A tyrosine on a strand of the target sat at the center of this site: the binder's first strand paired with its backbone while a binder helix rested against it. The target was intraflagellar transport protein 122 homolog from Dreissena polymorpha, and the binder was a 77-residue minibinder. All structures and mutation effects described here were computed, not measured.

Target sequence: MLLCFAVYKCAVSPTGDRLYIITSYLKNKLLTLARDGTLLATYTDPALRDPTGLHVTPAGQVLVCGYRSHTVLQVGWEGESKLANLATEEDGLWYPWSVCYSSTTSSIIVGQWEDNNILVFRVE

Starting binder: DSTRIEIEILENGRLRFAGDDKEIPIEDFVNVLEERFKDNPKLVKRLKKIKKKVSNGKELSELDKAVIVASAFFAAQ

Structure prediction before any mutation:
Amino acid sequence: MLLCFAVYKCAVSPTGDRLYIITSYLKNKLLTLARDGTLLATYTDPALRDPTGLHVTPAGQVLVCGYRSHTVLQVGWEGESKLANLATEEDGLWYPWSVCYSSTTSSIIVGQWEDNNILVFRVE
Amino acid sequence: DSTRIEIEILENGRLRFAGDDKEIPIEDFVNVLEERFKDNPKLVKRLKKIKKKVSNGKELSELDKAVIVASAFFAAQ
């Protein structure tokens, strides 16, 4: 049996001094660590269920997929507060798996688990 | 523009990088991290505690696993 809680995904802040981490077994959490392993923040939100995808924008903002909450959240660079629900089920989002940001098109690009569908959302 | 590392921590004291079929003993990986970060005494202290848990067959905490992943990520920089 493969242990799904053993999968970790991480991304670094633009300055290289913060690491953002999600994992299949850290249910509903986004962790922020310093370079020496110090825990700087633990982010939780009712709108963040089973985080699966993570992307740090050039401005240092953290985008995270809530797979079971059908959300993409924008979290501040400290890893402590939500700036926005960038996309929700009402926007047509369904089991988002991955996310990235395109500054060229001012859009988030969201991969969905089933059917390898890609959704694109313009962000003002 | 962000760098991603995906690591799977297995219950048999081994780990695997995403896209790689090779499994590595966690203890061997931590030994590499300790040497890589020998000039970071707080991190080395955390890594030594993790290694001791693995060698004694003890479970790693959520934070222990996050430290391994963070260390691997920074080592890849």
């Amino acid at each position: 049996m493969l242990l799904c809680f053993a999968v970790y995904k991480c991304a670094v802040s633009p300055t290289g001094d913060r690491l953002y981490i999600i994992t299949s077994y850290l249910k509903n959490k986004l962790l922020t660590l310093a370079r020496d392993g110090t825990l700087l923040a633990t982010y939780t939100d009712p709108a963040l269920r089973d985080p699966t995808g993570l992307h740090v924008t050039p401005a240092g903002q953290v985008l995270v997929c809530g797979y079971r909450s059908h959300t993409v959240l924008q979290v501040g660079w400290e890893g402590e507060s939500k700036l926005a629900n960038l996309a929700t089920e009402e926007d047509g989002l369904w089991y988002p798996w991955s996310v990235c940001y395109s500054s060229t098109t001012s859009s988030i690009i969201v991969g969905q688990w089933e059917d390898n569908n890609i959704l694109v959302f313009r962000v003002e | 523009d962000s760098t991603r590392i995906e690591i799977e921590i297995l219950e048999n004291g081994r780990l695997r990088f995403a896209g790689d079929d090779k499994e590595i003993p966690i203890e061997d990986f931590v030994n590499v991290l300790e040497e890589r970060f020998k000039d970071n005494p707080k991190l080395v202290k955390r890594l030594k505690k993790i290694k001791k848990k693995v060698s004694n067959g003890k479970e790693l905490s959520e934070l222990d696993k996050a430290v391994i992943v963070a260390s691997a990520f920074f080592a890849a920089q």

That tyrosine was target Y8, met by binder I7, I9, K65 and V69. The binder's second helix lay against the target loop around D36, and its third reached target L19 and K29. Each mutant was ranked against the parent sequence, meaning the best design up to that point. Mutations always refer to the binder.

With S2L+I5Y+R46L, predicted binding dropped. Binder R46 had hydrogen-bonded to target T38 and the D36 backbone, whereas binder S2 and I5 only grazed the surface. The mutant could not be placed reliably, leaving the cause open.

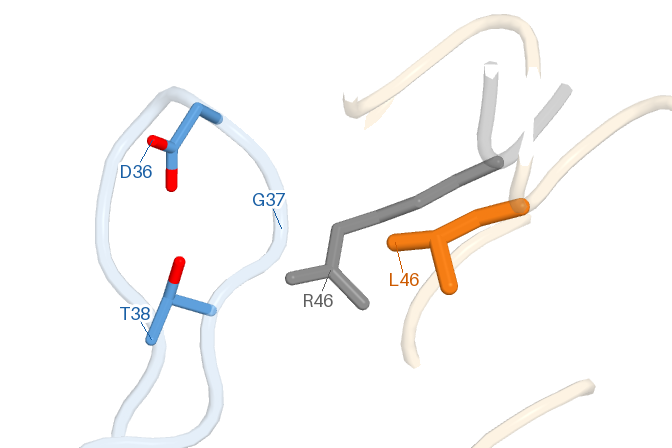
R46L beside target D36, G37 and T38, with the old side chain gray, the new one orange and target residues blue. Throughout, dashed lines are the polar contacts of just the one model drawn; the text goes by what most predictions agree on, which may be fewer bonds.

I rated F74M a predicted winner by a wide margin. Methionine lay against target L19 and R35 just as phenylalanine had, and binder N40 gained a hydrogen bond to the target R35 backbone. A flexible chain may have fitted better than a rigid ring, letting nearby residues settle. This mutant became the parent sequence.

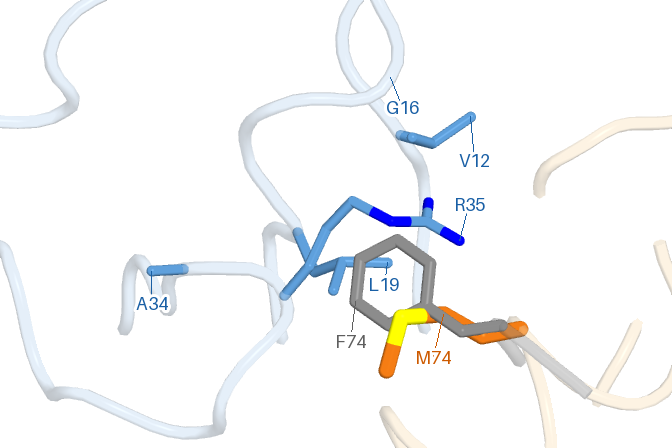
F74M near target V12, L19 and R35.

I7V+R16G+A70L was strongly unfavorable in the prediction and gave no dependable pose. Binder I7 had paired with target Y8, binder R16 had no stable contact, and binder A70 had sat against target L19. Leucine may have overfilled that space, though glycine could also have loosened the binder's second strand.

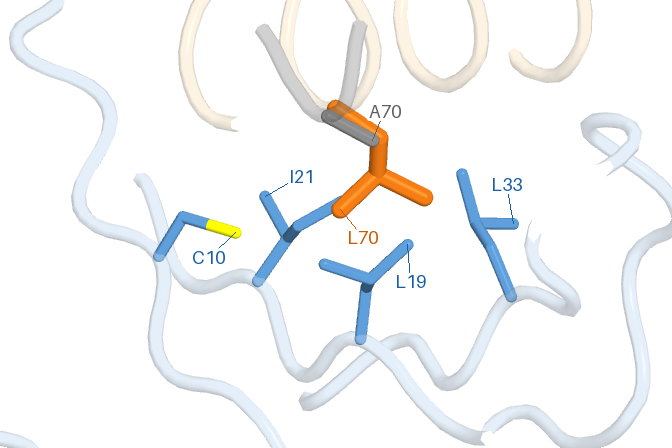
A70L laid onto the parent's pose, near target C10, L19, I21 and L33.

The R46L mutant showed essentially unchanged predicted binding. Leucine still touched target G37 but gave up the hydrogen bonds to D36 and T38, which apparently contributed little overall. That cast suspicion on S2L or I5Y in the first mutant, although its parent differed. The parent sequence kept R46.

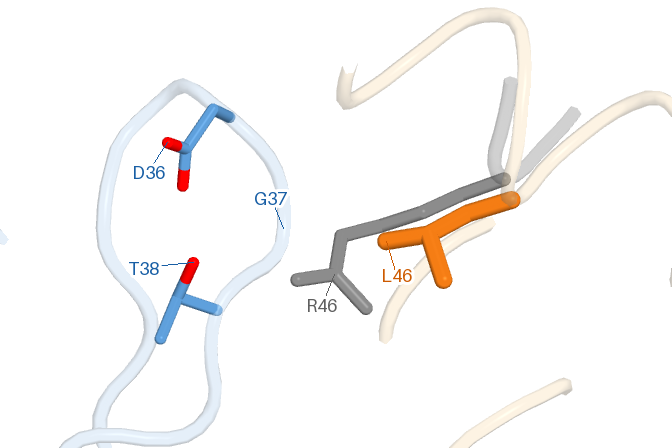
R46L beside target D36, G37 and T38.

E6D+R46K+E62R was predicted to underperform the parent sequence badly. The shorter binder D6 lost the salt bridge to target K9, and binder K46 lost the bond to target T38. Binder R62 replaced a salt bridge to target K29 with positive charge near both K27 and K29. Poorer charge pairing was a plausible cause, though no mutation was isolated.

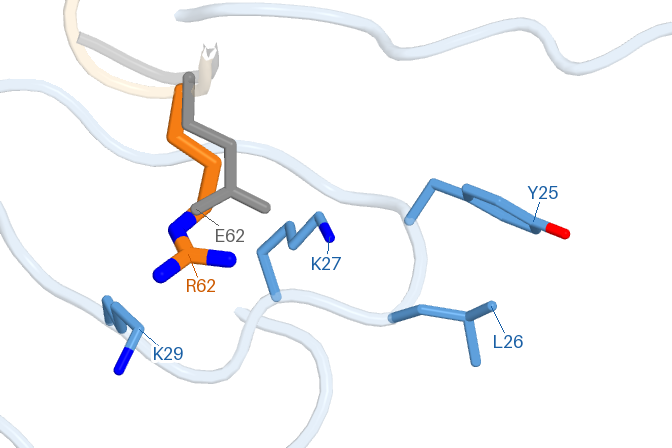
E62R near target Y25, L26, K27 and K29.

With E6K alone, modelled binding fell. Glutamate had touched target V7 and formed a salt bridge with K9; lysine put a like charge beside that same K9, suggesting that this spot preferred an acid.

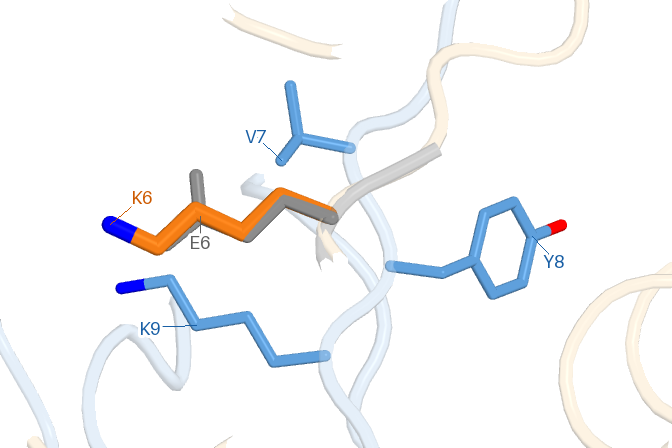
E6K beside target V7, Y8 and K9.

I judged I5V neutral for predicted binding, and it was not kept. Both residues merely brushed target Y8, K9 and C10, and both are β-branched and well suited to strands.

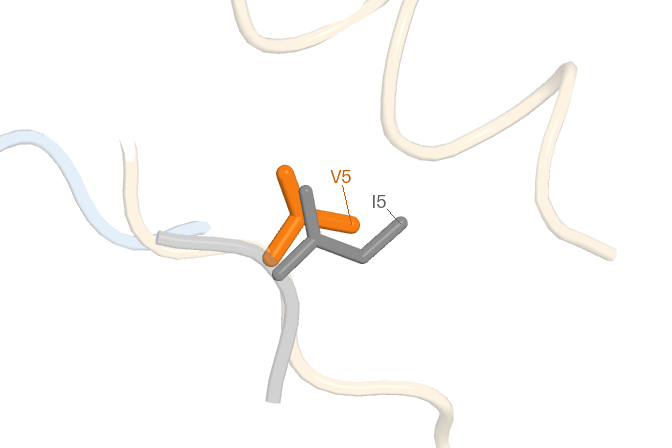
I5V, with no target residue close enough to draw.

T3M+E8W+L43Y was computed to be highly unfavorable. Binder T3 and E8 had skimmed the target strand, while binder L43 had rested on target D36. All three grew bulkier, but without a trustworthy pose no particular clash could be blamed.

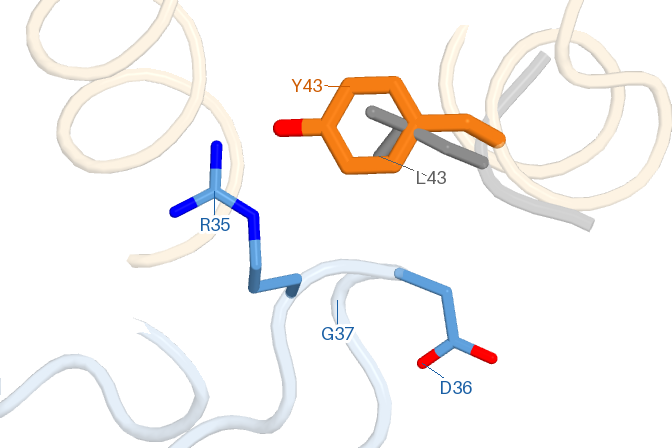
L43Y near target R35, D36 and G37.

The E8D+K42S+R46H mutant showed reduced predicted binding. Binder D8 stayed peripheral and S42 still met target D36, but binder H46 lost arginine's hydrogen bonds, and binder E6 slipped off target V7. Removing two positive charges near the acidic target D36 may have cost more than removing one.

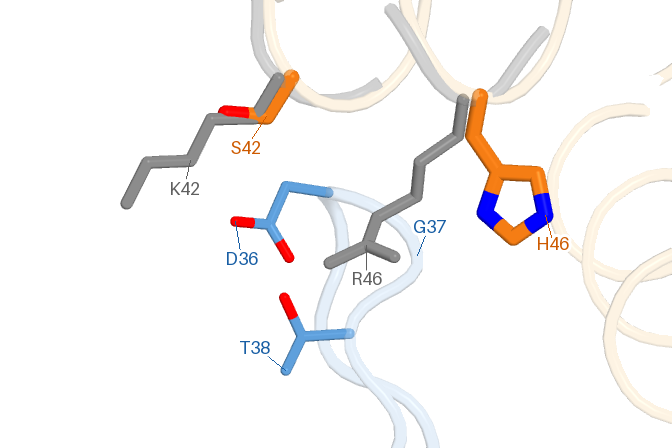
R46H and K42S beside target D36, G37 and T38.

L43K fell far short of the parent sequence in the prediction. Lysine kept the contact with target D36 and hydrogen-bonded to the R35 backbone, while binder N40 lost its own bond there. A nearby acid was no guarantee that a base would help; leucine may have supplied nonpolar packing that held this corner in shape.

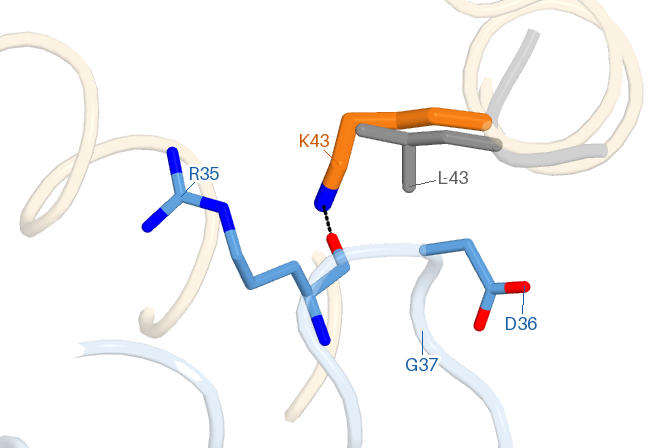
L43K near target R35, D36 and G37.

With L43R, predicted binding dropped sharply. No reliable pose emerged to show what replaced leucine's contact with target D36, but the result again suggested that a long, charged chain did not suit this position.

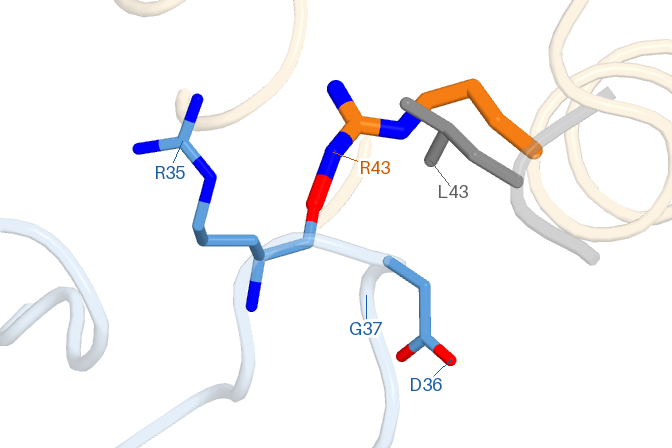
L43R near target R35, D36 and G37.

I counted E6W+L43R+K65F a heavy loser for predicted binding. It removed the acid paired with target K9 and altered residues resting on target D36 and Y8, and its placement was uncertain. L43R had been very damaging alone, so little could be inferred about the other two.

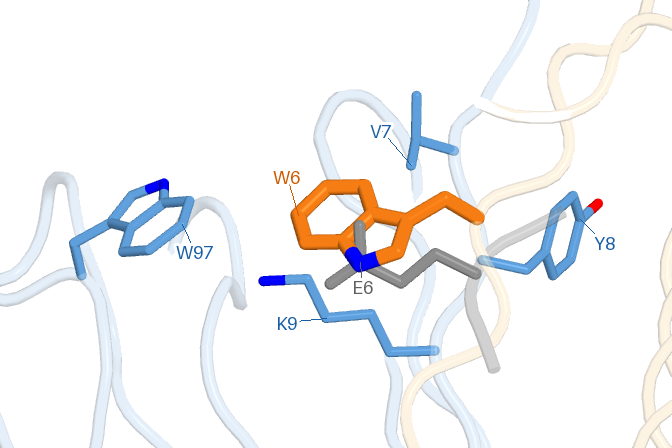
E6W near target V7, Y8, K9 and W97.

E11V had no appreciable predicted effect and was left behind. Valine made firmer contact with target C4 than glutamate had, while binder E6 lost touch with target V7. These shifts were either minor or offsetting.

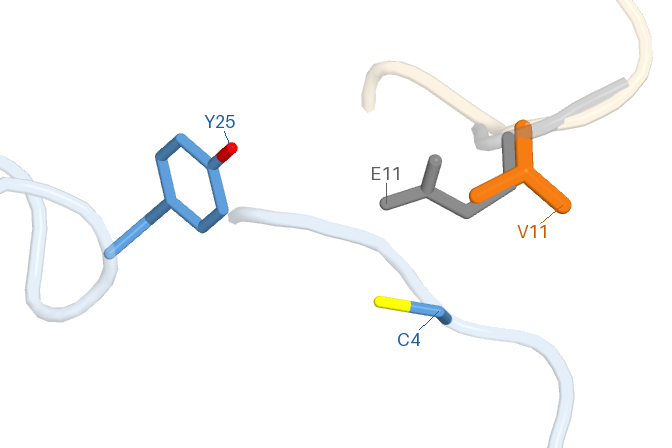
E11V near target C4 and Y25.

The E6K+N40R+M74D mutant showed greatly reduced predicted binding and no credible pose. Besides repeating the charge reversal next to target K9, it replaced the asparagine bonded to target R35 and put an acid where methionine had met the nonpolar target L19. Any of these could have contributed.

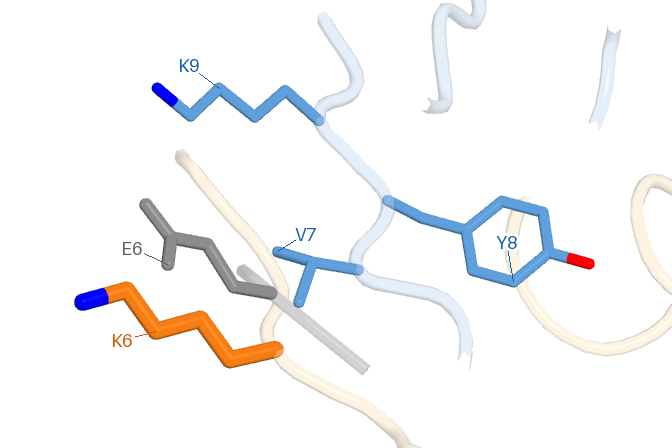
E6K beside target V7, Y8 and K9.

R46K+K65F+M74K underperformed the parent sequence as modelled. Binder F65 stayed on target Y8, but binder K46 lost arginine's hydrogen bonds. Binder K74 kept target L19 while losing R35, and binder N40's bond to that arginine also vanished. New strand contacts, including a backbone bond from binder I9 to target F5, evidently did not compensate.

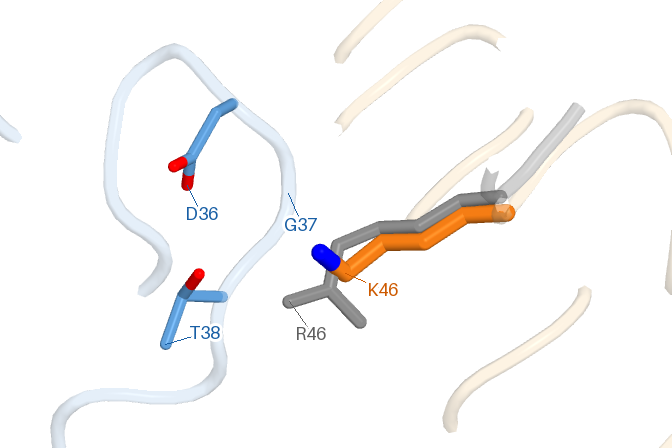
R46K beside target D36, G37 and T38.

With L43K+E62V+A70V, computed binding fell steeply, and the binder could not be positioned with confidence. L43K alone could have explained this, obscuring any cost of removing the salt bridge to target K29 or adding bulk against target L19.

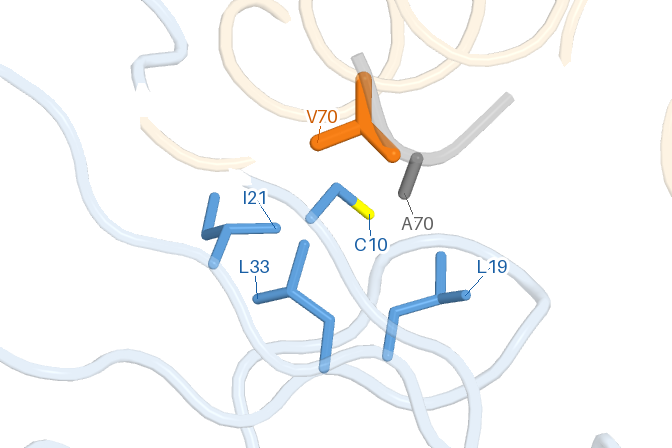
A70V near target C10, L19, I21 and L33.

I marked E11M+R46N+A66L a predicted loser. Binder M11 made no lasting contact, and binder N46 kept only the bond to target D36. Binder A66 had nestled against target I21 and L33, whereas leucine reached Y8, I21 and L31. Strand pairing also shifted: binder I5 replaced I7 opposite target Y8, and binder E6 lost target K9. The larger leucine may have pushed the binder out of register, but it was not tested alone.

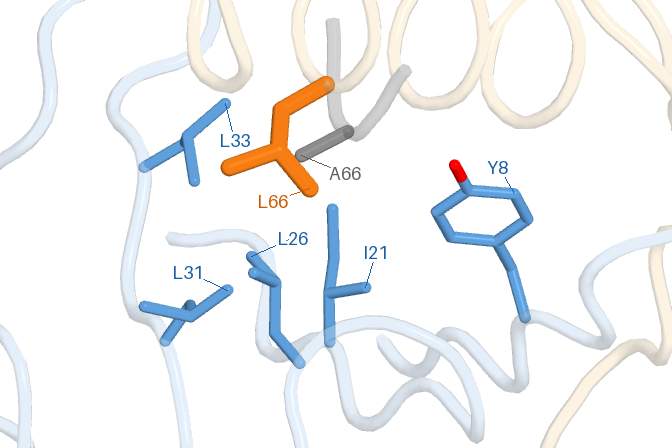
A66L among target Y8, I21, L31 and L33.

T3R+R4E+L10F was favorable in the prediction. Binder R3 remained a glancing contact, but binder E4 hydrogen-bonded to the target L54 backbone, where arginine had had no steady partner. Binder F10 lay against target F5, which leucine had only grazed, and binder E11 gained backbone pairing with target C4. Both ends of the strand seemed better anchored, and all three mutations entered the parent sequence with the credit shared.

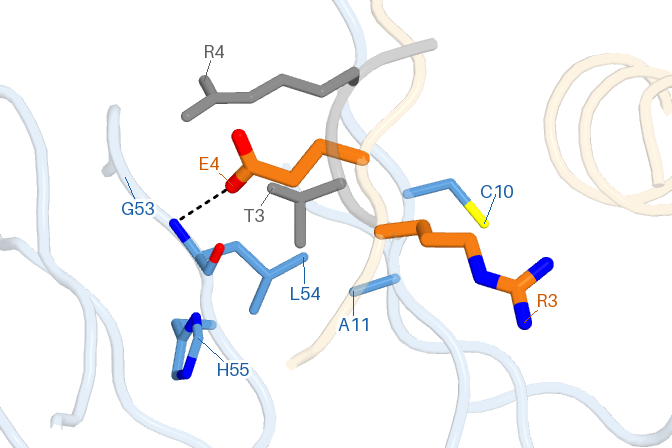
R4E and T3R near target C10, A11, L54 and H55.

The F73A mutant showed improved predicted binding. Phenylalanine had touched target C10, A11, V12 and L19, and alanine retained only C10. However, binder R3 now paired with the target V12 backbone, while binder E4 met target A11 and hydrogen-bonded to H55. Removing the ring probably made room for the strand to close onto the target. The mutation was kept.

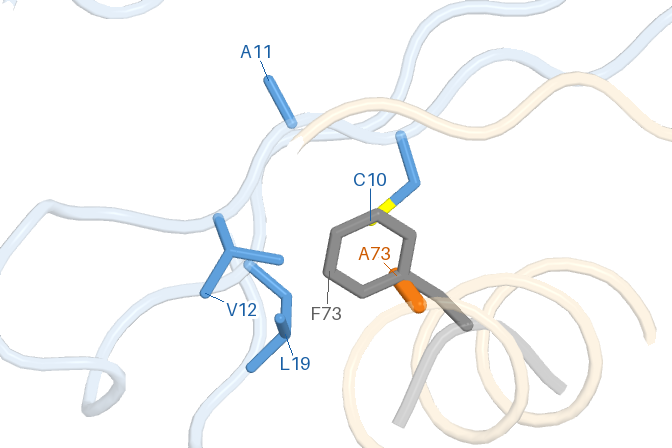
F73A near target C10, A11, V12 and L19.

The best design overall carried T3R+R4E+L10F+F73A+M at position 74, the last from F74M. It ranked far above the start and had a confidently predicted interface.

Final binder: DSREIEIEIFENGRLRFAGDDKEIPIEDFVNVLEERFKDNPKLVKRLKKIKKKVSNGKELSELDKAVIVASAAMAAQ

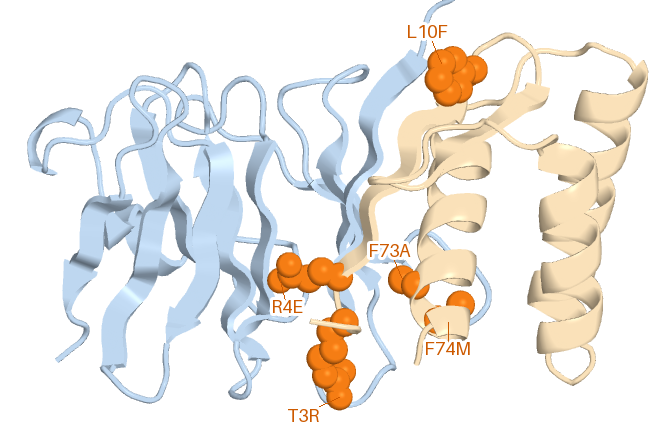
The final complex, with the target pale blue, the binder pale orange and side chains that differ from the start as orange spheres.

The predictions favored a binder strand paired along the length of the target's, with binder positions 3, 5, 7, 9 and 11 bonded through the backbone to target V12, C10, Y8, A6 and C4. Binder E4 near target H55 and an aromatic binder F10 against target F5 suited that arrangement, though they were only tested together. Glutamate was preferred at binder position 6, beside target K9, even though the final model showed packing there without the salt bridge. An acid was probably also best at binder position 62, opposite target K29.

On the helices, the predictions favored flexible, nonpolar binder M74 against target L19 and R35, and small binder A73 against target C10, with weaker evidence for alanine at binder positions 66 and 70. Binder K65 and V69 covered target Y8. At the target's D36 loop, the best designs kept binder L43 and the hydrogen bond from binder N40, whereas binder position 46 tolerated leucine. The changes to avoid were positive charge at binder positions 6 and 43, phenylalanine at 73 or 74 and, less certainly, positive charge at 62 or either charge at 74.